Q: The target is the putative addiction module antidote protein from Alphaproteobacteria; the sequence may be one domain of it.
Target sequence: MTIELTRFDAATYLTQPEDQAQLLAAAVESGDPHIVAKAIGIVARAHGMTELARETGMKRQQLYRALGPDGNPTLETMLKVLPALGLRMRIEAAA
Starting nanobody, the first baseline, numbered sequentially along the chain: QVQLQESGGGLVQPGGSLRLSCAASGTTIRLLLMGWYRQAPGKERELVASITFNGRTNYAESVEGRFTISRDNVKNTLYLQMNSLKPEDTAMYYCRDLFTESWGQGTQVTVSS

Predicted structure:
């Protein structure tokens, strides 16, 4: 069965900042940078990739590569992209 | 990769109820955005309900007020409570993890007198 990805894109349903933050937190907990990249990519698409590129000063192609299925965004990319998405990293002591 | 297995389908009379279950396994991450889809004969698969990890839900207009999506994060199980069932609800029902885009195999729901 084939379903067009744009019709069922998770970005359509994850428009609230609280849900976006939870997605990213869970992705970080996985310890897998590709899962983190995918999660940021979902939030970035909800925001708008062209606008994100403008706000961060990054080229759209650079963003798609970093945040795509096999992406491994650098720490620098994370630090530029998350504030533009209205998100903030916080470090907590592990329990 | 997440593995999804639906159950709970069956034959029910109009006005009846069914509870569908979807067991998830094969992942170390929490299932963050889950959904139930359905496909009636000759129709496209459509999203019926979705739920985030923190419990935010969304429903198709055709089922709002009658269907309730829920999740048990300890058992990694997604549920769909279907009340006041109508013949129009007859379809194959699929569980989907919208983050990984994985599908279950489906469970048939048939509503007829």
């Amino acid at each position: 069965m084939t379903i067009e990805l744009t019709r069922f894109d998770a970005a359509t349903y994850l428009t609230q900042p609280e849900d976006q933050a939870q997605l990213l937190a869970a992705a970080v907990e996985s310890g897998d940078p590709h899962i983190v990249a995918k999660a940021i990519g979902i939030v970035a698409r909800a925001h708008g990739m062209t606008e994100l590129a403008r706000e961060t000063g990054m080229k759209r192609q650079q963003l798609y590569r970093a945040l795509g299925p096999d992406g491994n965004p650098t720490l620098e990319t994370m630090l530029k992209v998350l504030p533009a998405l209205g998100l903030r990293m916080r470090i907590e002591a592990a329990a | 990769q997440v593995q999804l297995q639906e159950s709970g389908g069956g034959l029910v009379q109009p006005g009846g109820s069914l509870r569908l279950s979807c067991a998830a396994s094969g992942t170390t991450i929490r299932l963050l955005l889950m959904g139930w889809y359905r496909q009636a004969p000759g129709k496209e698969r459509e999203l019926v309900a979705s739920i985030t990890f923190n419990g935010r839900t969304n429903y198709a207009e055709s089922v709002e007020g009658r269907f309730t999506i829920s999740r048990d994060n300890v058992k990694n199980t997604l549920y769909l409570q279907m009340n006041s069932l109508k013949p129009e609800d007859t379809a194959m029902y699929y569980c989907r993890d919208l983050f990984t885009e994985s599908w279950g195999q489906g469970t048939q729901v048939t509503v007829s007198s």
The binding labels here derive from interface scores on predicted structures, so poses and outcomes alike are computed, not measured. The first variant is L33E + R56I. In the baseline, Leu33 in CDR1 packs against the target's Ala10 and Leu14, while Arg56 in CDR2 contacts Gln16 and forms a salt bridge with Asp19. What happens?

A: The pair is predicted to be damaging, so the baseline stays. The model gives no reliable pose, so new contacts can't be read. A likely reason is charge: Glu33 brings one to a nonpolar patch, and Ile56 cannot pair with Asp19. The two effects are not separated.

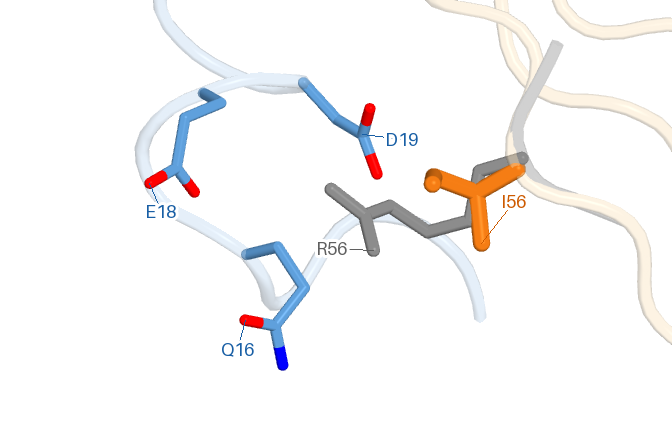
Close-up of R56I laid onto the earlier design's pose, with the old side chain gray, the new one orange and the target's Gln16, Glu18 and Asp19 blue. Dashes in these pictures mark polar contacts in a single prediction; the text counts only contacts that most of the models share.

Q: Next is R96T + L98Y, both in CDR3. Arg96 only grazes the target's Phe8, and Leu98 only grazes Ala10. Does a larger aromatic ring help here?

A: The variant is predicted to be tolerated, level with the baseline, and is not carried forward. Tyr98 now packs on Phe8, while Thr96 makes no lasting contact. Elsewhere, Ile29 loses Ile35 and Leu32 loses Ala26. The new aromatic contact may simply be offset by those losses.

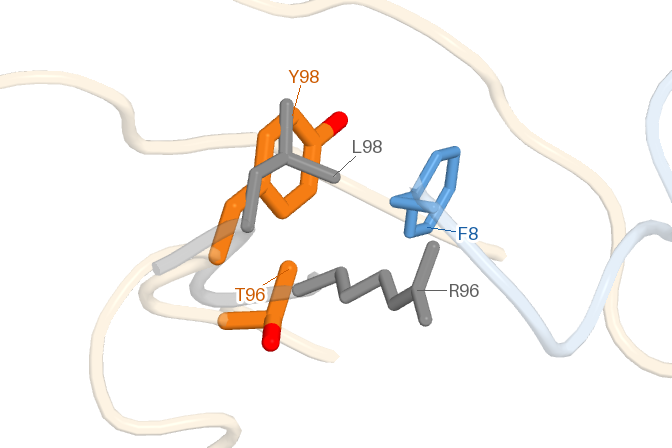
Close-up of R96T and L98Y, with the target's Phe8 drawn.

Q: Now N54D + R96K. Asn54, in CDR2, lies lightly against the target's Glu18, Asp19 and Gln22; Arg96 still has only its slight touch on Phe8. How does the variant fare?

A: It underperforms in silico, and the baseline is kept. Its pose is too uncertain to assign contacts. Asp54 would put a negative charge beside two acidic target residues, so repulsion is a reasonable inference, though R96K came along and its share is unknown.

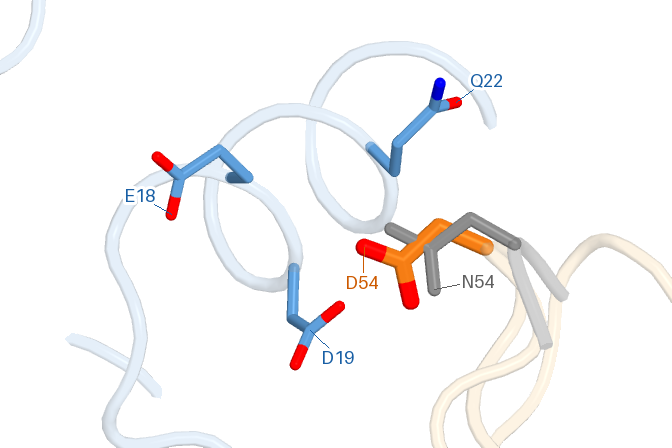
Close-up of N54D laid onto the earlier design's pose, with the target's Glu18, Asp19 and Gln22 drawn.

Q: Take R30L + L33F, both in CDR1. Arg30 has no steady partner on the target, and Leu33 packs on Ala10 and Leu14. Is more nonpolar surface an advantage?

A: By the score it is neither superior nor inferior, and the baseline stands. The predicted pose shifts: Leu30 reaches the target's Ser30 and Ile35, and Phe33 covers Ala10, Tyr13 and Leu14, but Ile29 lets go of Ile35. One nonpolar contact may be standing in for another.

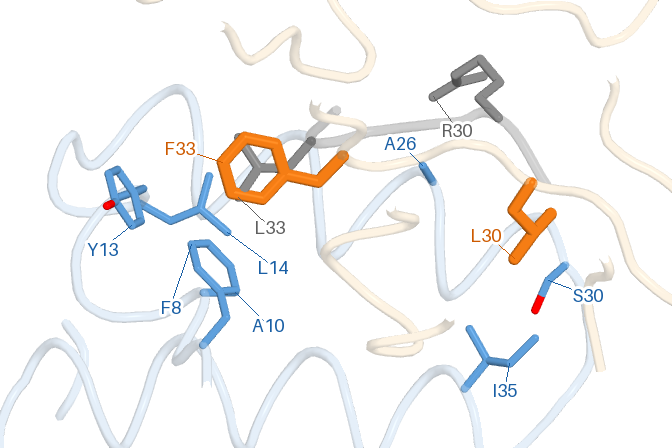
Close-up of R30L and L33F, with the target's Phe8, Ala10, Tyr13, Leu14, Ala26, Ser30 and Ile35 drawn.

Q: What about L98F on its own? Leu98 has just that marginal contact with the target's Ala10.

A: This mutation is predicted to be tolerated, with no real change in rank, so it is not adopted. The pose moves again. Phe98 packs on Tyr13 and Arg56 gains a salt bridge with Glu18, yet Ile29 loses Ile35 and Leu32 loses Ala26. Gains and losses plausibly cancel.

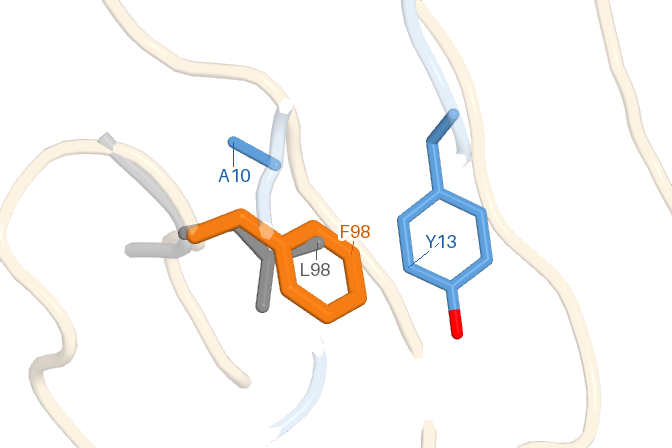
Close-up of L98F, with the target's Ala10 and Tyr13 drawn.

Q: The same position can also take a charge: L98R. Does arginine suit this spot as well as the leucine that brushes Ala10?

A: No, it is predicted to destabilize the complex, and the baseline remains. No dependable pose emerges. Since both aromatic residues at 98 were tolerated, albeit tyrosine alongside R96T, the positive charge near largely nonpolar target surface is the likelier problem than size.

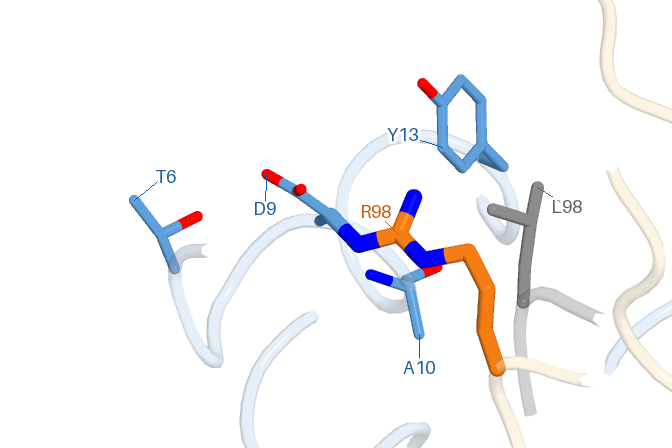
Close-up of L98R, with the target's Thr6, Asp9, Ala10 and Tyr13 drawn.

Q: The next variant is I29Y + T52G. Ile29 in CDR1 packs on the target's Ile35, and Thr52 in CDR2 packs on Asp19. What do a bulky ring and a bare glycine do there?

A: Together they are inferior by the score, so neither is kept. The model cannot place the variant with confidence. Glycine has no side chain to offer Asp19, which may contribute, but the data do not say which mutation does the harm.

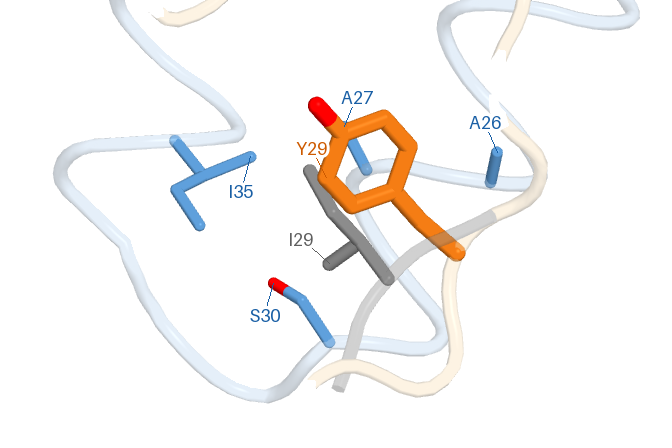
Close-up of I29Y, with the target's Ala26, Ala27, Ser30 and Ile35 drawn.

Q: Back to position 33, now with L33Y alone. Leucine there sits against the target's Ala10 and Leu14, and phenylalanine, paired with R30L, kept pace. Does tyrosine?

A: It does not: the mutation is predicted to be damaging, and Leu33 stays in the baseline. The contacts are unresolved. Tyrosine differs from phenylalanine by a polar hydroxyl, which may be poorly accommodated against this nonpolar patch.

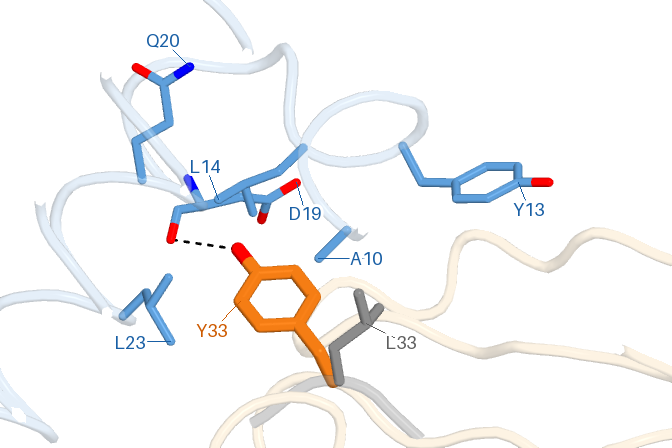
Close-up of L33Y, with the target's Ala10, Tyr13, Leu14, Asp19, Gln20 and Leu23 drawn.

Q: Consider L32F + T52D. Leu32, in CDR1, packs on the target's Leu23 and Ala26; Thr52 packs on Asp19. One mutation adds bulk, the other a negative charge.

A: The variant underperforms the baseline in silico and is dropped. Again there is no pose firm enough to interpret. Asp52 would face Asp19 with like charge, a plausible cause of trouble, but the effect of Phe32 cannot be judged separately.

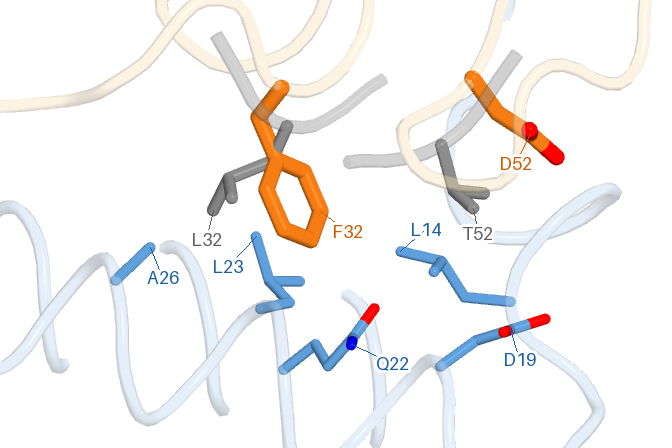
Close-up of L32F and T52D, with the target's Leu14, Asp19, Gln22, Leu23 and Ala26 drawn.

Q: L32D + F99S changes two nonpolar residues at once. Leu32 packs on the target's Leu23 and Ala26. Phe99, in CDR3, packs on Leu23, Ile35, Lys38, Ala39 and Ile42, and its backbone hydrogen-bonds to Lys38. Can polar side chains take over?

A: The prediction says they destabilize the complex, so the baseline is unchanged. The variant's contacts remain undefined. Both replacements give up nonpolar surface where the target is mostly nonpolar, which probably costs packing; how the loss divides between them is unknown.

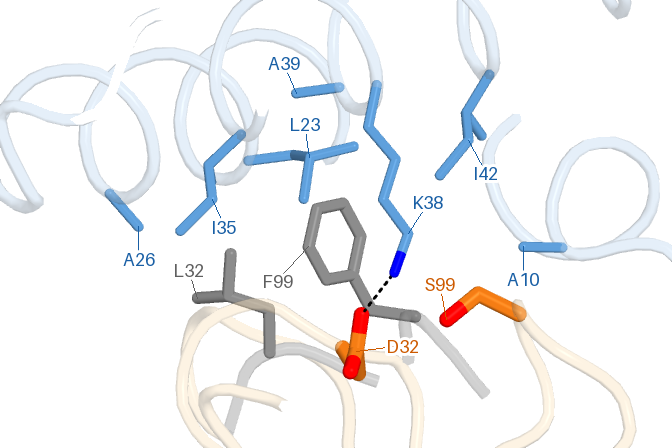
Close-up of L32D and F99S, with the target's Ala10, Leu23, Ala26, Ile35, Lys38, Ala39 and Ile42 drawn.

Q: Now L33F without any companion. Does it do more than leucine, which contacts the target's Ala10 and Leu14?

A: It matches the baseline in the predictions but does not replace it. Phe33 spreads over Phe8, Ala10, Tyr13 and Leu14, while Thr52 gains Leu14 and Asn54 gains Asp19. Ile29 again loses Ile35. The nonpolar ring appears compatible with this patch, but its wider contact earns no higher rank.

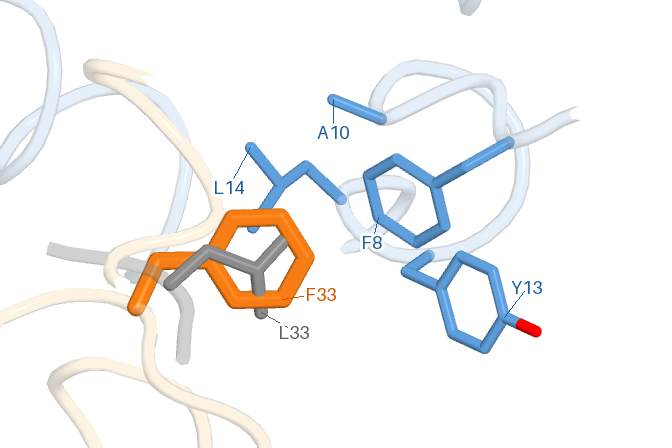
Close-up of L33F, with the target's Phe8, Ala10, Tyr13 and Leu14 drawn.

Q: T52R + R56Y moves the positive charge within CDR2. Thr52 packs on the target's Asp19; Arg56 touches Gln16 and Asp19 and holds the salt bridge to Asp19. Is the charge as useful at 52?

A: Apparently not: the variant is predicted to be damaging and is set aside. The pose is unclear, so whether Arg52 meets Asp19 is unknown. Tyr56 cannot supply the lost salt bridge, a likely part of the cost, though the pair does not isolate it.

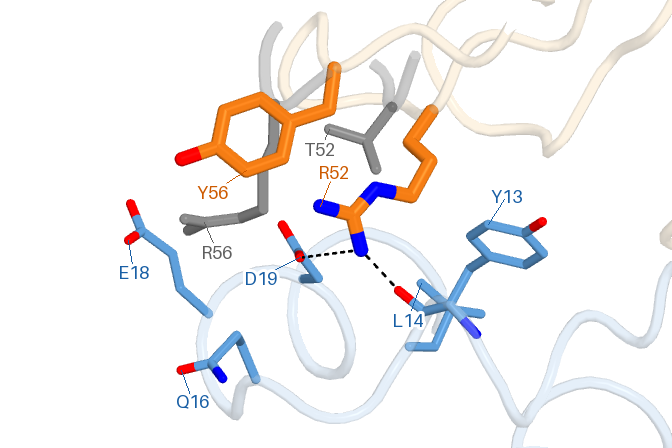
Close-up of T52R and R56Y, with the target's Tyr13, Leu14, Gln16, Glu18 and Asp19 drawn.

Q: R30K + F53Y alters two residues, in CDR1 and CDR2, that have no steady contact with the target. Can such mild changes matter?

A: They are predicted to be advantageous, and both enter the baseline. Lys30 still has no steady contact, but Tyr53 now packs on the target's Gln22. Tyrosine's polar hydroxyl may suit that polar neighbor better than phenylalanine does, although the benefit belongs to the pair as tested.

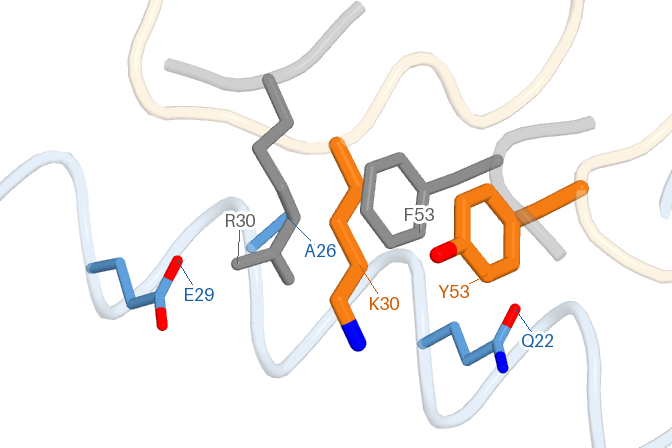
Close-up of R30K and F53Y, with the target's Gln22, Ala26 and Glu29 drawn.

Q: On the new baseline, with Lys30 and Tyr53, comes L32P. Leu32 packs on the target's Leu23 and Ala26. Is proline a reasonable substitute?

A: It outperforms the baseline by a large margin in silico and is carried forward. Pro32 keeps Leu23 but gives up Ala26. Meanwhile, Lys30's backbone hydrogen-bonds to Gln22, and Asn54's side chain hydrogen-bonds to the backbone of Glu18. Those polar contacts may outweigh the lost packing, though they don't fully explain so large a gain.

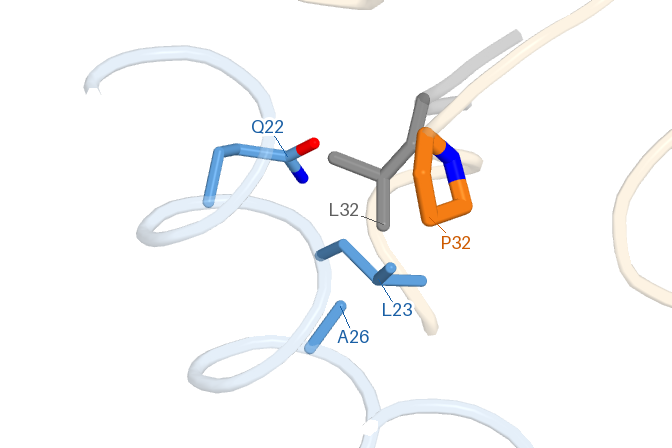
Close-up of L32P, with the target's Gln22, Leu23 and Ala26 drawn.

Q: With Pro32 in place, T52R + F99I is next. Thr52 now hydrogen-bonds to the target's Asp19 as well as packing on it. Phe99 still covers Leu23, Ile35, Lys38, Ala39 and Ile42, with its backbone bonded to Lys38.

A: The predicted result is far worse, and the baseline holds. The model leaves the variant's contacts unresolved. Losing threonine's established contact with Asp19 and trimming Phe99's broad nonpolar surface could each hurt; this pair cannot tell them apart.

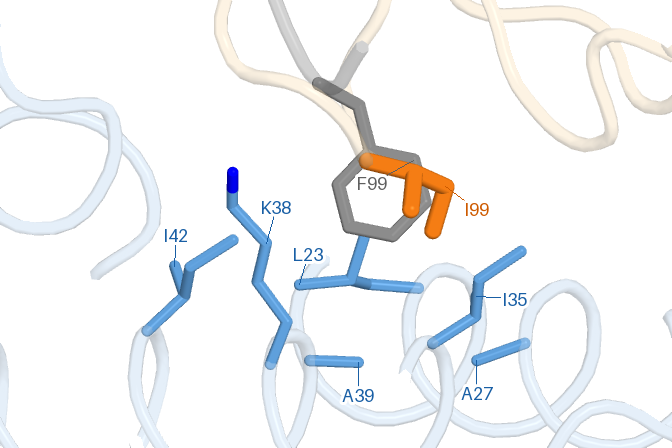
Close-up of F99I, with the target's Leu23, Ala27, Ile35, Lys38, Ala39 and Ile42 drawn.

Q: L33Y + Y53A revisits two positions. In this baseline Leu33 packs on the target's Ala10, Tyr13 and Leu14, and Tyr53 packs on Gln22. Does the improved setting make Tyr33 acceptable?

A: The pair is still inferior by the score, so it is not kept. Tyr33 retains all three contacts and adds Phe8, and Ala53 still meets Gln22. Ile29 gains the target's Glu29, Pro32 gains Ala26 and Phe99 gains Ala27. However, the backbone hydrogen bonds from Lys30 to Gln22 and from Phe99 to Lys38 disappear, which may explain the drop better than packing does.

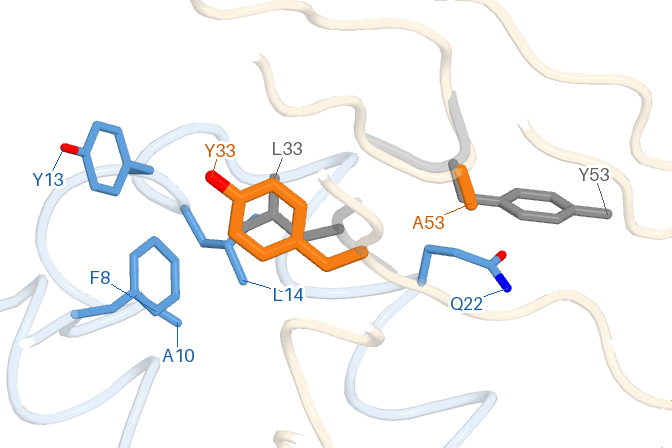
Close-up of L33Y and Y53A, with the target's Phe8, Ala10, Tyr13, Leu14 and Gln22 drawn.

Q: I29M + F99I comes next. Ile29 packs on the target's Ala26 and Ser30. Phe99 has its broad contact with Leu23, Ile35, Lys38, Ala39 and Ile42, plus the backbone bond to Lys38. Can smaller Ile99 work with Met29?

A: Yes, the pair is predicted to stabilize the complex further, and both mutations join the baseline. Met29 keeps only Ala26; Ile99 keeps Leu23 and the backbone bond. Pro32 adds Gln22, and the binder's Glu101 forms a salt bridge with Lys38. That pairing of opposite charges may compensate for the reduced packing. Ile99 is evidently acceptable in this context, which casts more suspicion on T52R in the earlier pair without proving it.

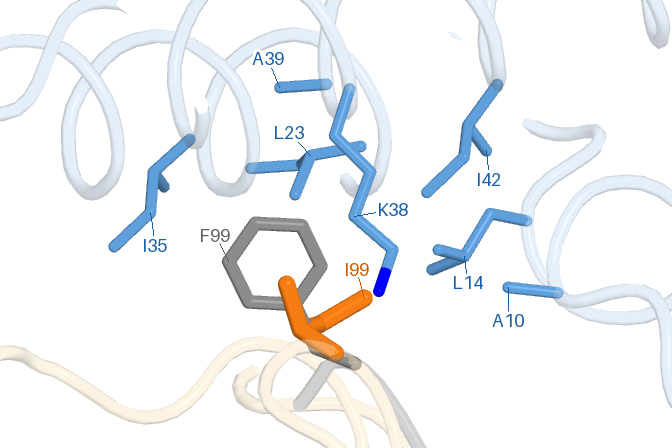
Close-up of F99I, with the target's Ala10, Leu14, Leu23, Ile35, Lys38, Ala39 and Ile42 drawn.

Q: From this baseline, P32G + L33K changes neighboring CDR1 residues. Pro32 packs on the target's Gln22 and Leu23, and Leu33 on Ala10, Tyr13 and Leu14. What follows?

A: The variant is predicted to be strongly damaging, and the baseline is retained. No pose can be trusted. Lys33 would set a charge against a largely nonpolar patch, while Gly32 removes side-chain contact; either could contribute, and their shares are unknown.

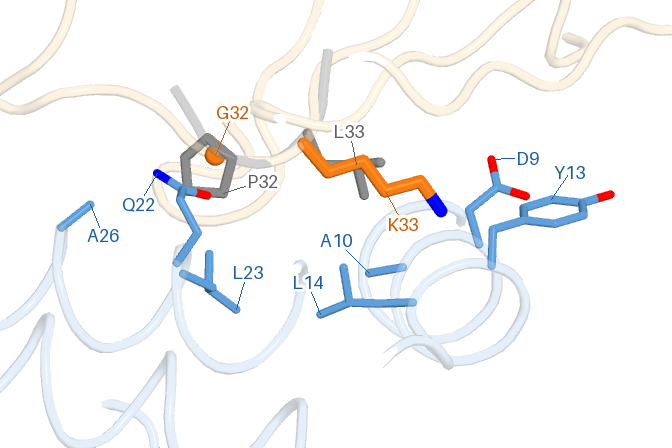
Close-up of P32G and L33K, with the target's Asp9, Ala10, Tyr13, Leu14, Gln22, Leu23 and Ala26 drawn.

Q: K30R + R56E swaps one positive residue for another and reverses the charge at 56. Lys30's backbone bonds to the target's Gln22; Arg56 packs on Gln16 and pairs with Asp19.

A: It underperforms in silico, leaving the baseline intact. Arg30 keeps the backbone bond and gains a salt bridge with the target's Glu29, and Thr52 adds Leu14. But Glu56 has only a faint contact with Asp19. Replacing attraction with like charges there probably outweighs the gain at 30, although the mutations were not tested apart.

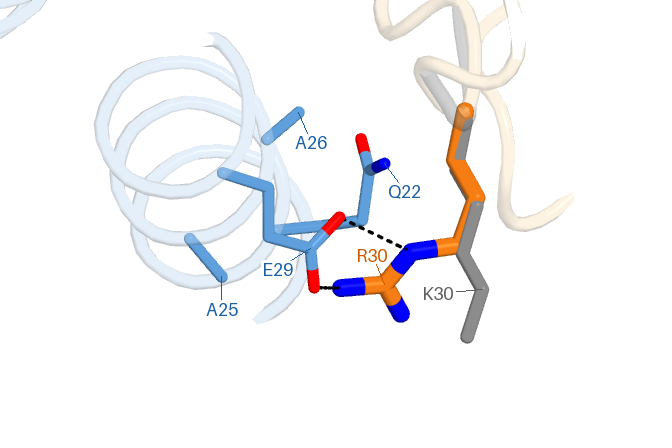
Close-up of K30R, with the target's Gln22, Ala25, Ala26 and Glu29 drawn.

Q: Which design ranks best overall, and what separates it from the start?

A: The best is the baseline carrying I29M + R30K + L32P + F53Y + F99I. It is predicted to be far superior to the starting nanobody, with a confident modelled interface.
Final sequence: QVQLQESGGGLVQPGGSLRLSCAASGTTMKLPLMGWYRQAPGKERELVASITYNGRTNYAESVEGRFTISRDNVKNTLYLQMNSLKPEDTAMYYCRDLITESWGQGTQVTVSS

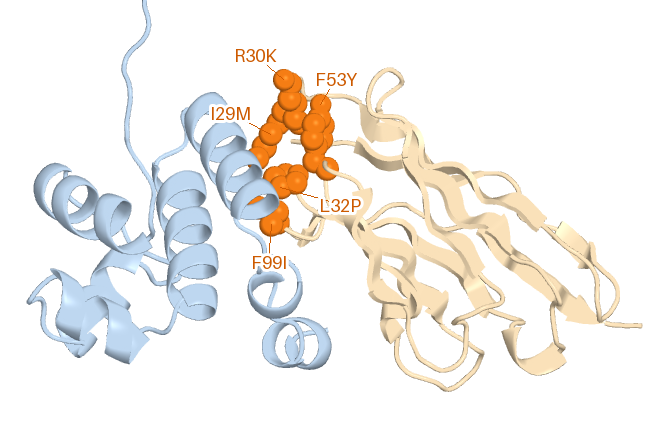
The whole final complex, with the target pale blue, the binder pale orange and the side chains that differ from the start shown as orange spheres.

Q: What, then, does this target want from a binder?

A: The predictions favor a nonpolar center with well-placed polar contacts around it. At 33, keep leucine; phenylalanine is tolerated, but tyrosine is not, and the variants with a charge there also fare worse. Position 32 favors proline, the clearest single gain. At 98, leucine or an aromatic side chain is acceptable, while arginine is damaging.

In CDR2, keep Arg56 for the target's Asp19: every variant lacking it ranks worse, though always with another mutation present. Keep Thr52 and Asn54 too, since they hydrogen-bond near the acidic Glu18 and Asp19; extra negative charge there is best avoided. Tyr53 is favored beside Gln22, on paired evidence.

At the other edge, Met29 and Ile99 work as a pair, with Ile99's backbone and Glu101 both engaging Lys38. Serine at 99 appears only in a losing pair. Lys30 contributes through its backbone, so its side chain is less clearly important. Above all, more contact is not automatically better: Phe33 touches more of the target without ranking higher, and Ile99 touches less within a variant that improves.